Nanobody edits against an actinomycete anti-sigma factor antagonist

A tyrosine, set in a loop between an aspartate and a phenylalanine, stood out at the site studied on this anti-sigma factor antagonist from Actinomycetes. The binder was a 115-residue nanobody. All structures and binding effects here were model predictions, and experiments might show something different.

Target sequence: MSPLNIVTQNTSTGPVLQIVGDLDYFTAPELRESASELTLRTGQLLVMDLAGLEFCDSSGINALLGVRSVARAHSADTALAAVPANLLRILRIAGLDHVFTFLPHA

Starting nanobody: QVQLVESGGGLVQAGGSLRLSCAASGFTFSRVDMYWYRQAPGKEREWVAAIYLIGNFTEYADSVKGRFTISRDNAKNTVYLQMNSLKPEDTAVYYCYVRIGDKYWGQGTQVTVSA

Predicted starting complex, target first:
């Protein structure tokens, strides 16, 4: 089983969640919980670093949207960094490419 | 326990049609994406189609675009593959697939397309 690993790093502009491994139906709650435990301030940028993401389906995308909702509840912004090409294609088809801010790397 | 049971395979002449079904149980079907794969004799298993919940869209391998249609019925926990304009090169064992932590495959259903 390839578990999800989430590493939180703090930066001058906000937290970075490094999301490594498989983001699917069973692992998505781990990401939601990690996000709920963050200390977020108004105006910060919460970056979800996807450089190590090995799998992501609709449940995974819903979890990314859930993290965005957490940030918005604290008046913080979100961005997706290093999005794999296949995931970016899915996001564009689903009309979600305008929902997220994209960065080439965290 | 996750179970995927394919049915609907058989022998068909080129140009014909078949509809495959995959009955799923042991997980919340309505919350996961579903996939079809196939494996021809002596070849690696290859992706055929996907149906994604997010954005309500479907995706197909180039070799089957325009001929195959994936669909799902969440009330019946079933995913379908409608295969039209079948060709001998579509001959393979067809597998339903889901990933929910682990990878789960059905037992497969044989499709044989005669010239």
């Amino acid at each position: 089983m390839s578990p999800l690993n989430i590493v939180t790093q703090n930066t001058s502009t906000g937290p970075v969640l490094q999301i490594v491994g498989d983001l699917d139906y069973f692992t998505a709650p781990e990401l939601r919980e990690s996000a709920s435990e963050l200390t977020l301030r108004t105006g910060q940028l919460l970056v979800m670093d996807l450089a190590g993401l090995e799998f992501c389906d609709s449940s995974g995308i819903n979890a990314l949207l859930g993290v965005r909702s957490v940030a918005r509840a604290h008046s913080a912004d979100t961005a997706l960094a290093a999005v794999p090409a296949n995931l970016l294609r899915i996001l564009r088809i689903a009309g979600l490419d305008h929902v997220f801010t994209f960065l080439p790397h965290a | 326990q996750v179970q995927l049971v394919e049915s609907g395979g058989g022998l068909v002449q080129a140009g014909g049609s078949l509809r495959l079904s995959c009955a799923a149980s042991g997980f919340t079907f309505s919350r996961v994406d579903m996939y079809w794969y196939r494996q021809a004799p002596g070849k690696e298993r290859e992706w055929v189609a996907a149906i994604y919940l997010i954005g309500n869209f479907t995706e197909y391998a180039d070799s089957v675009k325009g001929r195959f249609t994936i669909s799902r019925d969440n009330a019946k926990n079933t995913v379908y593959l409608q295969m039209n304009s079948l060709k001998p090169e579509d001959t393979a064992v067809y597998y339903c697939y889901v990933r929910i932590g682990d990878k789960y495959w059905g037992q497969g259903t044989q499709v044989t397309v005669s010239a």

Numbering ran sequentially along each chain, with no antibody scheme. Every edit was made on the nanobody, and each trial was compared with the parent, the best design up to that point.

Trial 1. The edits were D to N at position 33 in CDR1 and I to L at position 54 in CDR2. The starting design could not be placed reliably on the target, so neither residue had known contacts. The variant scored below it and was dropped. It had no reliable placement either, leaving no contacts to explain the difference.

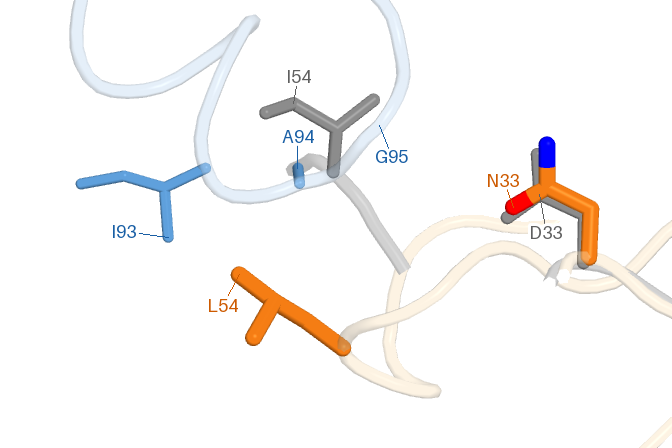
D to N at position 33 and I to L at position 54 near target I93, A94 and G95, with the old binder laid onto the new pose (old side chains gray, new ones orange, target blue). Here and below, any dashes link polar atoms that lie close in one sampled model; a bond that most other predictions lack is treated as absent in the text.

Trial 2. E to L at position 59 changed a CDR2 residue in the same unplaced parent. Predicted affinity rose, and the variant became the parent. The nanobody now had a defined position, with its L59 brushing target R89, I90 and I93. Leucine probably suited this largely hydrophobic helix surface better than a carboxylate did.

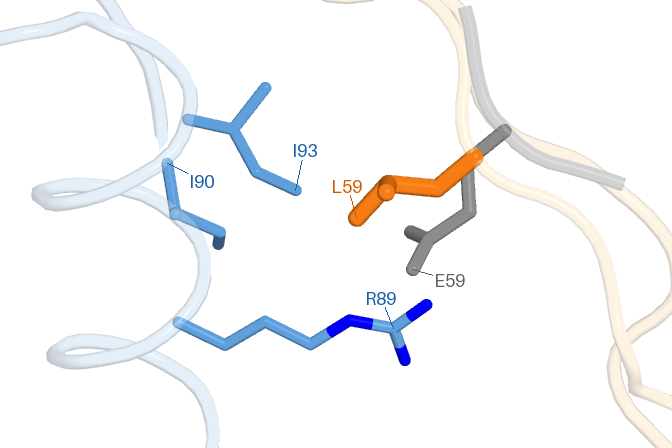
E to L at position 59, with target R89, I90 and I93.

Trial 3. D to W at position 33 replaced an aspartate that packed against target S58 and hydrogen-bonded to its side chain and backbone, despite lying near the like-charged target D57. The predicted effect was strongly negative, and the parent stayed. No dependable binding mode remained. Tryptophan was probably too large and could not accept those hydrogen bonds.

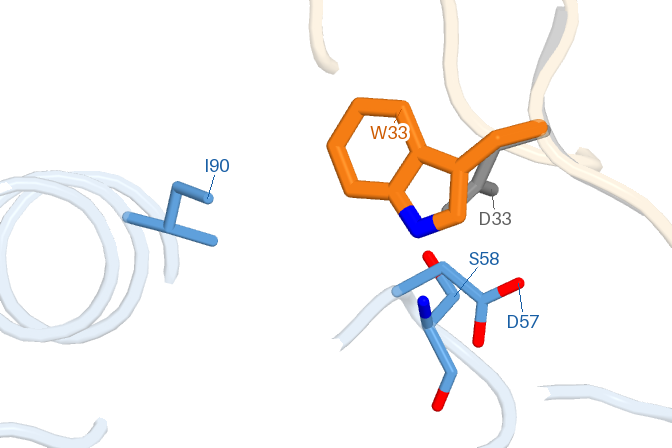
D to W at position 33, laid onto the earlier design's pose, with target D57, S58 and I90.

Trial 4. G to T at position 101 altered a CDR3 glycine whose backbone hydrogen-bonded to target D24. The variant was expected to be a weaker binder and was set aside. Its placement became uncertain, perhaps because that bond needed a loop shape most easily reached by glycine.

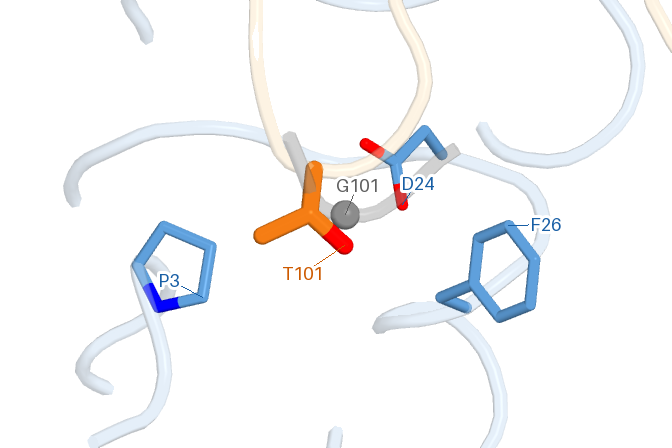
G to T at position 101, with target P3, D24 and F26.

Trial 5. I to L at position 100 swapped a CDR3 residue resting on target Y25 for its isomer. This scored above the parent and was carried forward. Leucine still rested on Y25, and nanobody R99 gained packing against target D24. Moving the branch point away from the backbone may have let the loop settle closer.

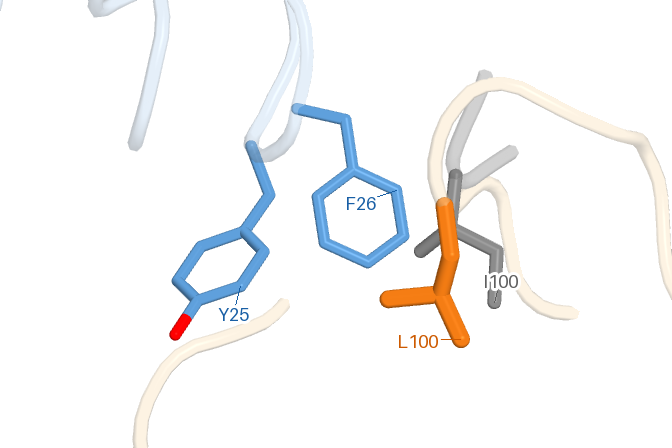
I to L at position 100, with target Y25 and F26.

Trial 6. D to L at position 33 again replaced the aspartate bonded to target S58 and close to target D57. Predicted affinity fell sharply, and the edit was discarded. The model could no longer place the nanobody with confidence. Since leucine is much nearer aspartate in size than tryptophan is, lost hydrogen bonding seemed the common cause, outweighing any relief of charge repulsion.

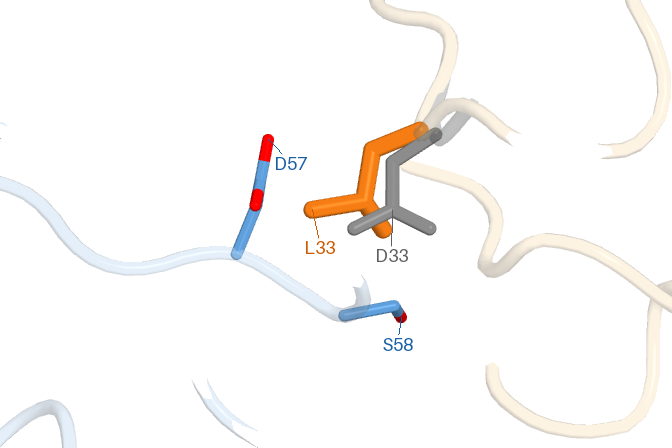
D to L at position 33, laid onto the earlier design's pose, with target D57 and S58.

Trial 7. V to T at position 32 in CDR1 came with L to V at position 100. Both old residues lay against target Y25. The pair scored far below the parent, which was retained. T32 made no lasting contact, V100 packed on target F26 instead, and nanobody D33 gained packing on target D57. Losing two contacts with Y25 was the likely cost, though neither edit could be blamed alone.

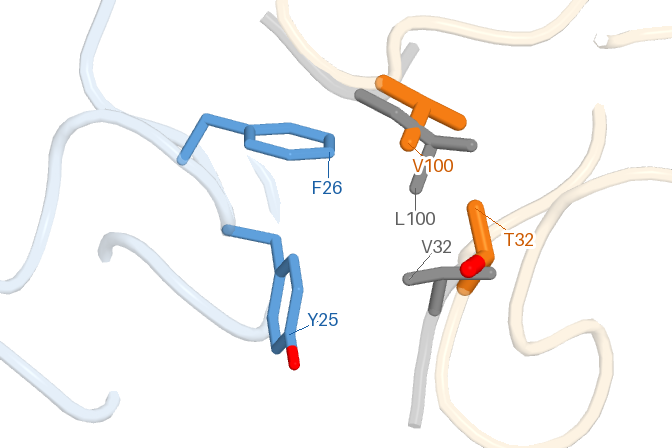
V to T at position 32 and L to V at position 100, with target Y25 and F26.

Trial 8. Y to M at position 52 replaced a CDR2 ring that leaned on target I90. The result was expected to be a much weaker binder and was not kept. Methionine still reached I90, so the contacts did not explain the loss. A rigid ring may have filled the space better than a flexible chain.

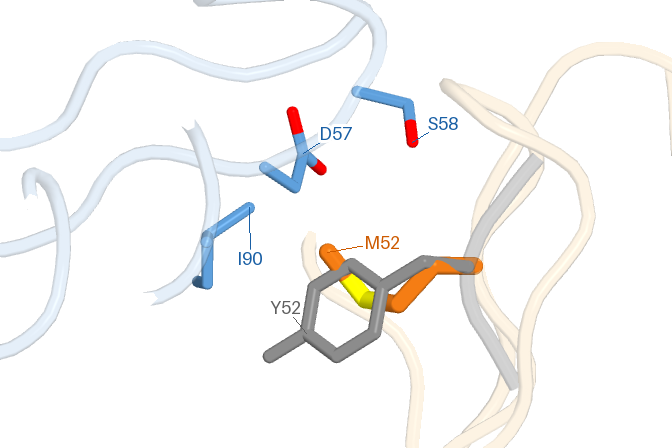
Y to M at position 52, with target D57, S58 and I90.

Trial 9. R to N at position 99 replaced a CDR3 arginine that formed a salt bridge with target D22 and packed on target D24 and F55. The predicted effect was large and negative, so the parent stood. The variant lacked a reliable binding mode, suggesting that this parent needed the positive charge beside the two target aspartates.

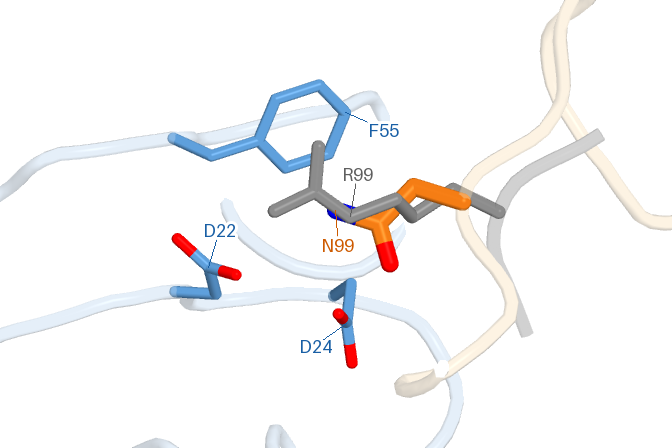
R to N at position 99, with target D22, D24 and F55.

Trial 10. R to K at position 31 in CDR1 was combined with R to N at position 99. The old R31 lay on target Y25, while R99 touched target D22, D24 and F55. Predicted affinity dropped steeply, and both edits were set aside. Placement was again uncertain, so lysine had apparently not made up for the change at position 99.

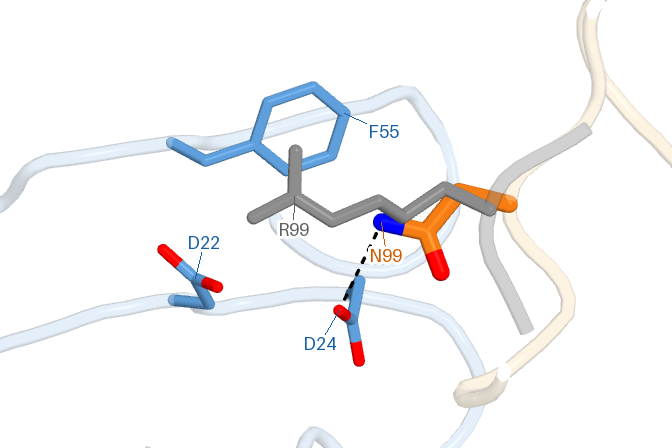
R to N at position 99, with target D22, D24 and F55.

Trial 11. R to K at position 31 was paired with D to G at position 102 in CDR3. R31 packed on target Y25, and D102 had no persistent target contact. The predicted effect was positive, and both edits entered the parent. K31 kept the Y25 contact and added a hydrogen bond from its backbone to target S59, while G102 made no steady contact. That bond, or less negative charge near an acidic target loop, could have helped, but this trial did not separate them.

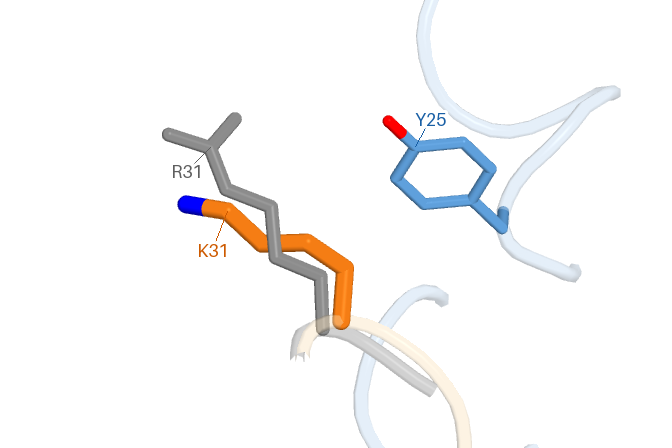
R to K at position 31, with target Y25.

Trial 12. The edits were Y to H at position 52 and L to H at position 53, both in CDR2. Y52 rested on target I90, and the backbone of L53 hydrogen-bonded to target S58. The variant scored far below the parent and was dropped. It had no trustworthy placement. Two polar rings may have disrupted hydrophobic packing in this loop, with the share of each unknown.

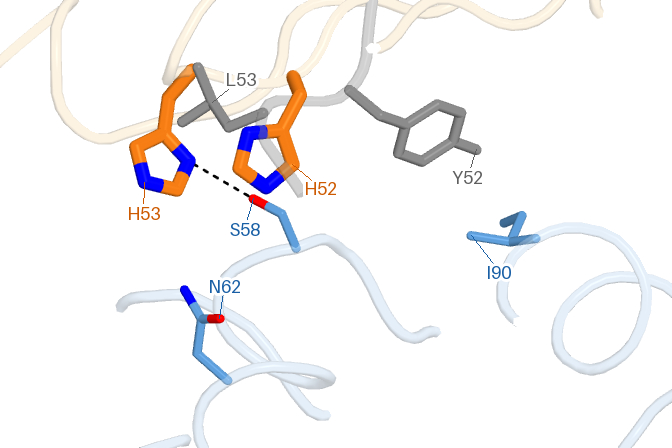
Y to H at position 52 and L to H at position 53, with target S58, N62 and I90.

Trial 13. I to P at position 54 changed a residue that packed against target S58, I61 and L96 and hydrogen-bonded to S58 through its backbone. A much weaker binder was expected, and the parent was unchanged. The binding mode became uncertain. Proline lacks a backbone NH and has less reach, so it probably disturbed both the bonding and the packing.

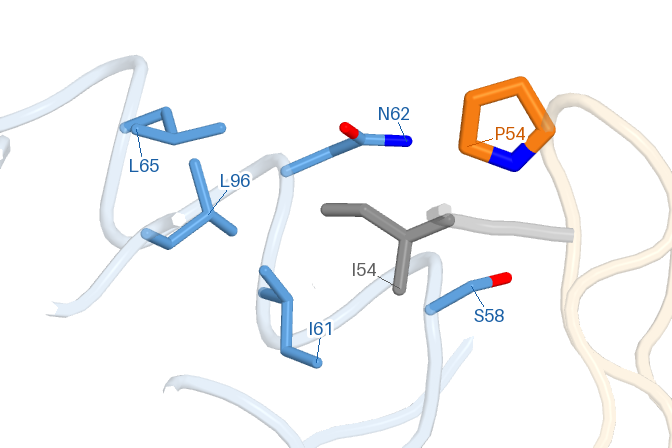
I to P at position 54, with target S58, I61, N62, L65 and L96.

Trial 14. Y to F at position 35 in CDR1 came with L to P at position 100. Y35 packed on target F55, and L100 on target Y25. Predicted affinity fell a long way, and neither edit was kept. F35 held the F55 contact, but P100 only grazed target Y25 and F26. Proline was the likelier cause, although the missing hydroxyl was not tested alone.

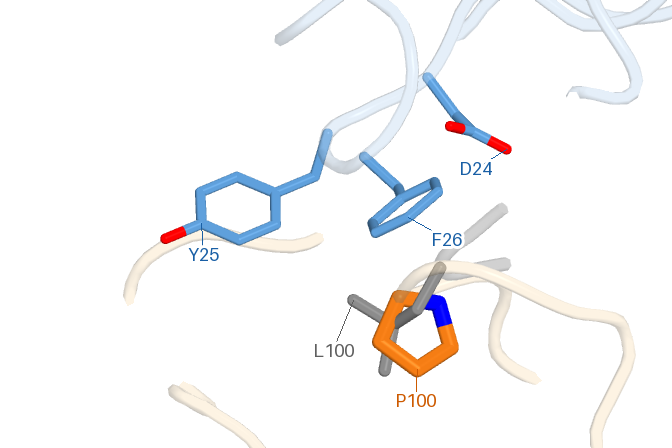
L to P at position 100, with target D24, Y25 and F26.

Trial 15. L to I at position 100 restored the starting residue in place of the leucine lying on target Y25. It scored below the parent, so leucine stayed. Isoleucine now packed on target F26 instead, while nanobody L59 gained packing on target I93. In line with trials 5 and 7, branching next to the backbone seemed to suit this position less well.

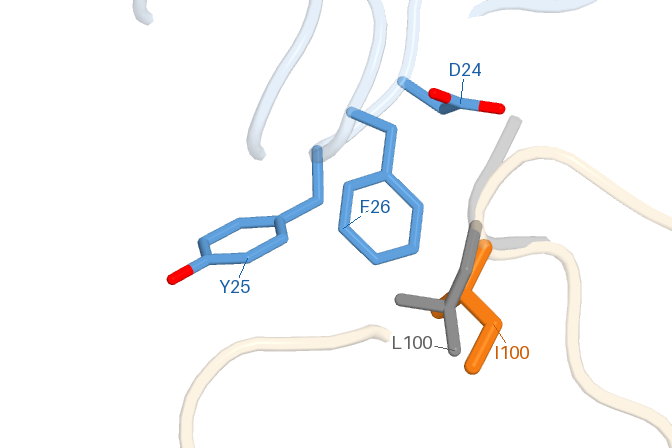
L to I at position 100, with target D24, Y25 and F26.

Trial 16. R to N at position 99 was made on the parent carrying K31 and G102, where the arginine bridged to target D22 and packed on target F55. Predicted affinity rose, and the variant became the parent. N99 hydrogen-bonded to target D22 and D24 and kept the F55 contact. The backbone of nanobody L100 gained a bond to D24, and nanobody K103 took over the salt bridge with D22. This design differed from that of trial 10 only by glycine at position 102. Removing that aspartate probably made the arginine dispensable, by easing repulsion or freeing the loop.

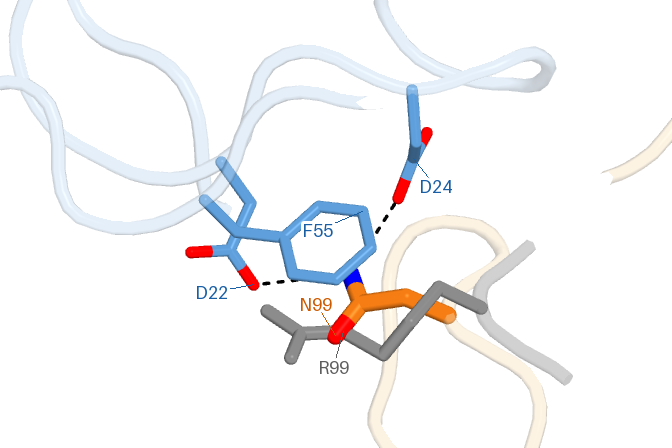
R to N at position 99, with target D22, D24 and F55.

Trial 17. L to M at position 53 altered a residue whose only target contact was a backbone hydrogen bond to S58. The predicted effect was strongly negative, and the edit was discarded. Confident placement was lost, which the contacts did not explain. The leucine side chain may have supported the shape of CDR2.

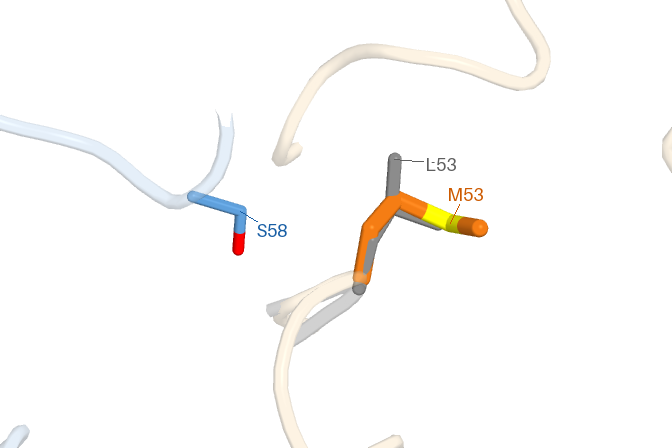
L to M at position 53, with target S58.

Trial 18. Y to D at position 35 was combined with G to K at position 101. Y35 lay against target F55, and the G101 backbone bonded to target D24. The variant scored far below the parent and was not kept. No reliable placement remained. Either a charge in place of aromatic packing or the loss of glycine's flexibility could have been responsible.

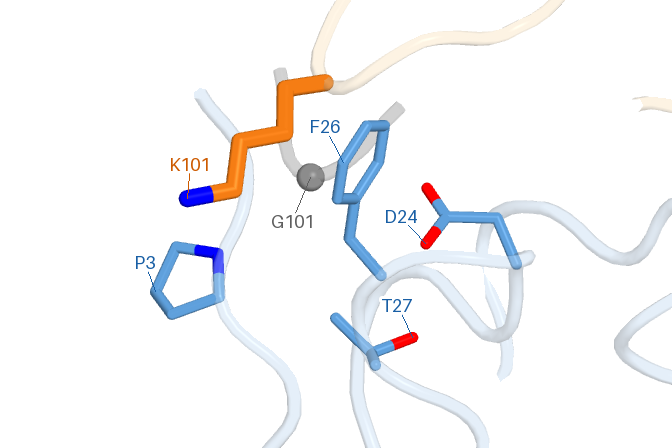
G to K at position 101, with target P3, D24, F26 and T27.

Trial 19. The edits were K to Y at position 31 and N to Y at position 99. K31 packed on target Y25, while N99 bonded to target D22 and D24 and touched target F55. The variant was expected to be a far weaker binder, and the parent was retained. Its binding mode was uncertain. A bulky ring may have broken the polar network around position 99, but the two edits were not separated.

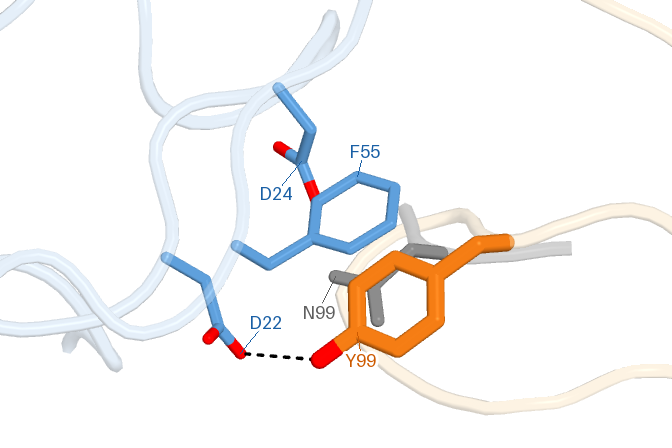
N to Y at position 99, with target D22, D24 and F55.

The best design was the one from trial 16, carrying K31, L59, N99, L100 and G102. It had a confidently modelled interface and was expected to be a much stronger binder than the starting nanobody.

Final nanobody: QVQLVESGGGLVQAGGSLRLSCAASGFTFSKVDMYWYRQAPGKEREWVAAIYLIGNFTLYADSVKGRFTISRDNAKNTVYLQMNSLKPEDTAVYYCYVNLGGKYWGQGTQVTVSA

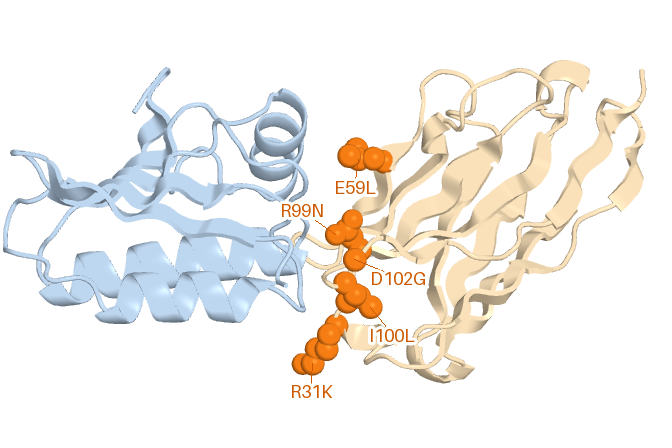
The final complex, with the target pale blue, the nanobody pale orange and the side chains that differ from the start as orange spheres.

On the target's acidic and aromatic loops, the predictions favored polar partners for D22 and D24, supplied by nanobody N99, K103 and the backbones of L100 and G101. Asparagine at position 99 was favored only once glycine had replaced the aspartate at position 102. Target Y25 was covered by nanobody K31, V32 and L100, and target F55 by nanobody Y35 and N99. At target S58, the predictions favored a small hydrogen-bond acceptor, nanobody D33, alongside the backbones of L53 and I54. The target's hydrophobic patch of I61, I90, I93, A94 and L96 was met by the aromatic and aliphatic side chains of nanobody Y52, I54, F57 and L59.

The predictions argued against hydrophobic residues at nanobody position 33, methionine at 52 or 53, proline at 54 and glutamate at 59. In CDR3, they favored leucine over residues branched next to the backbone at position 100, and keeping glycine at position 101.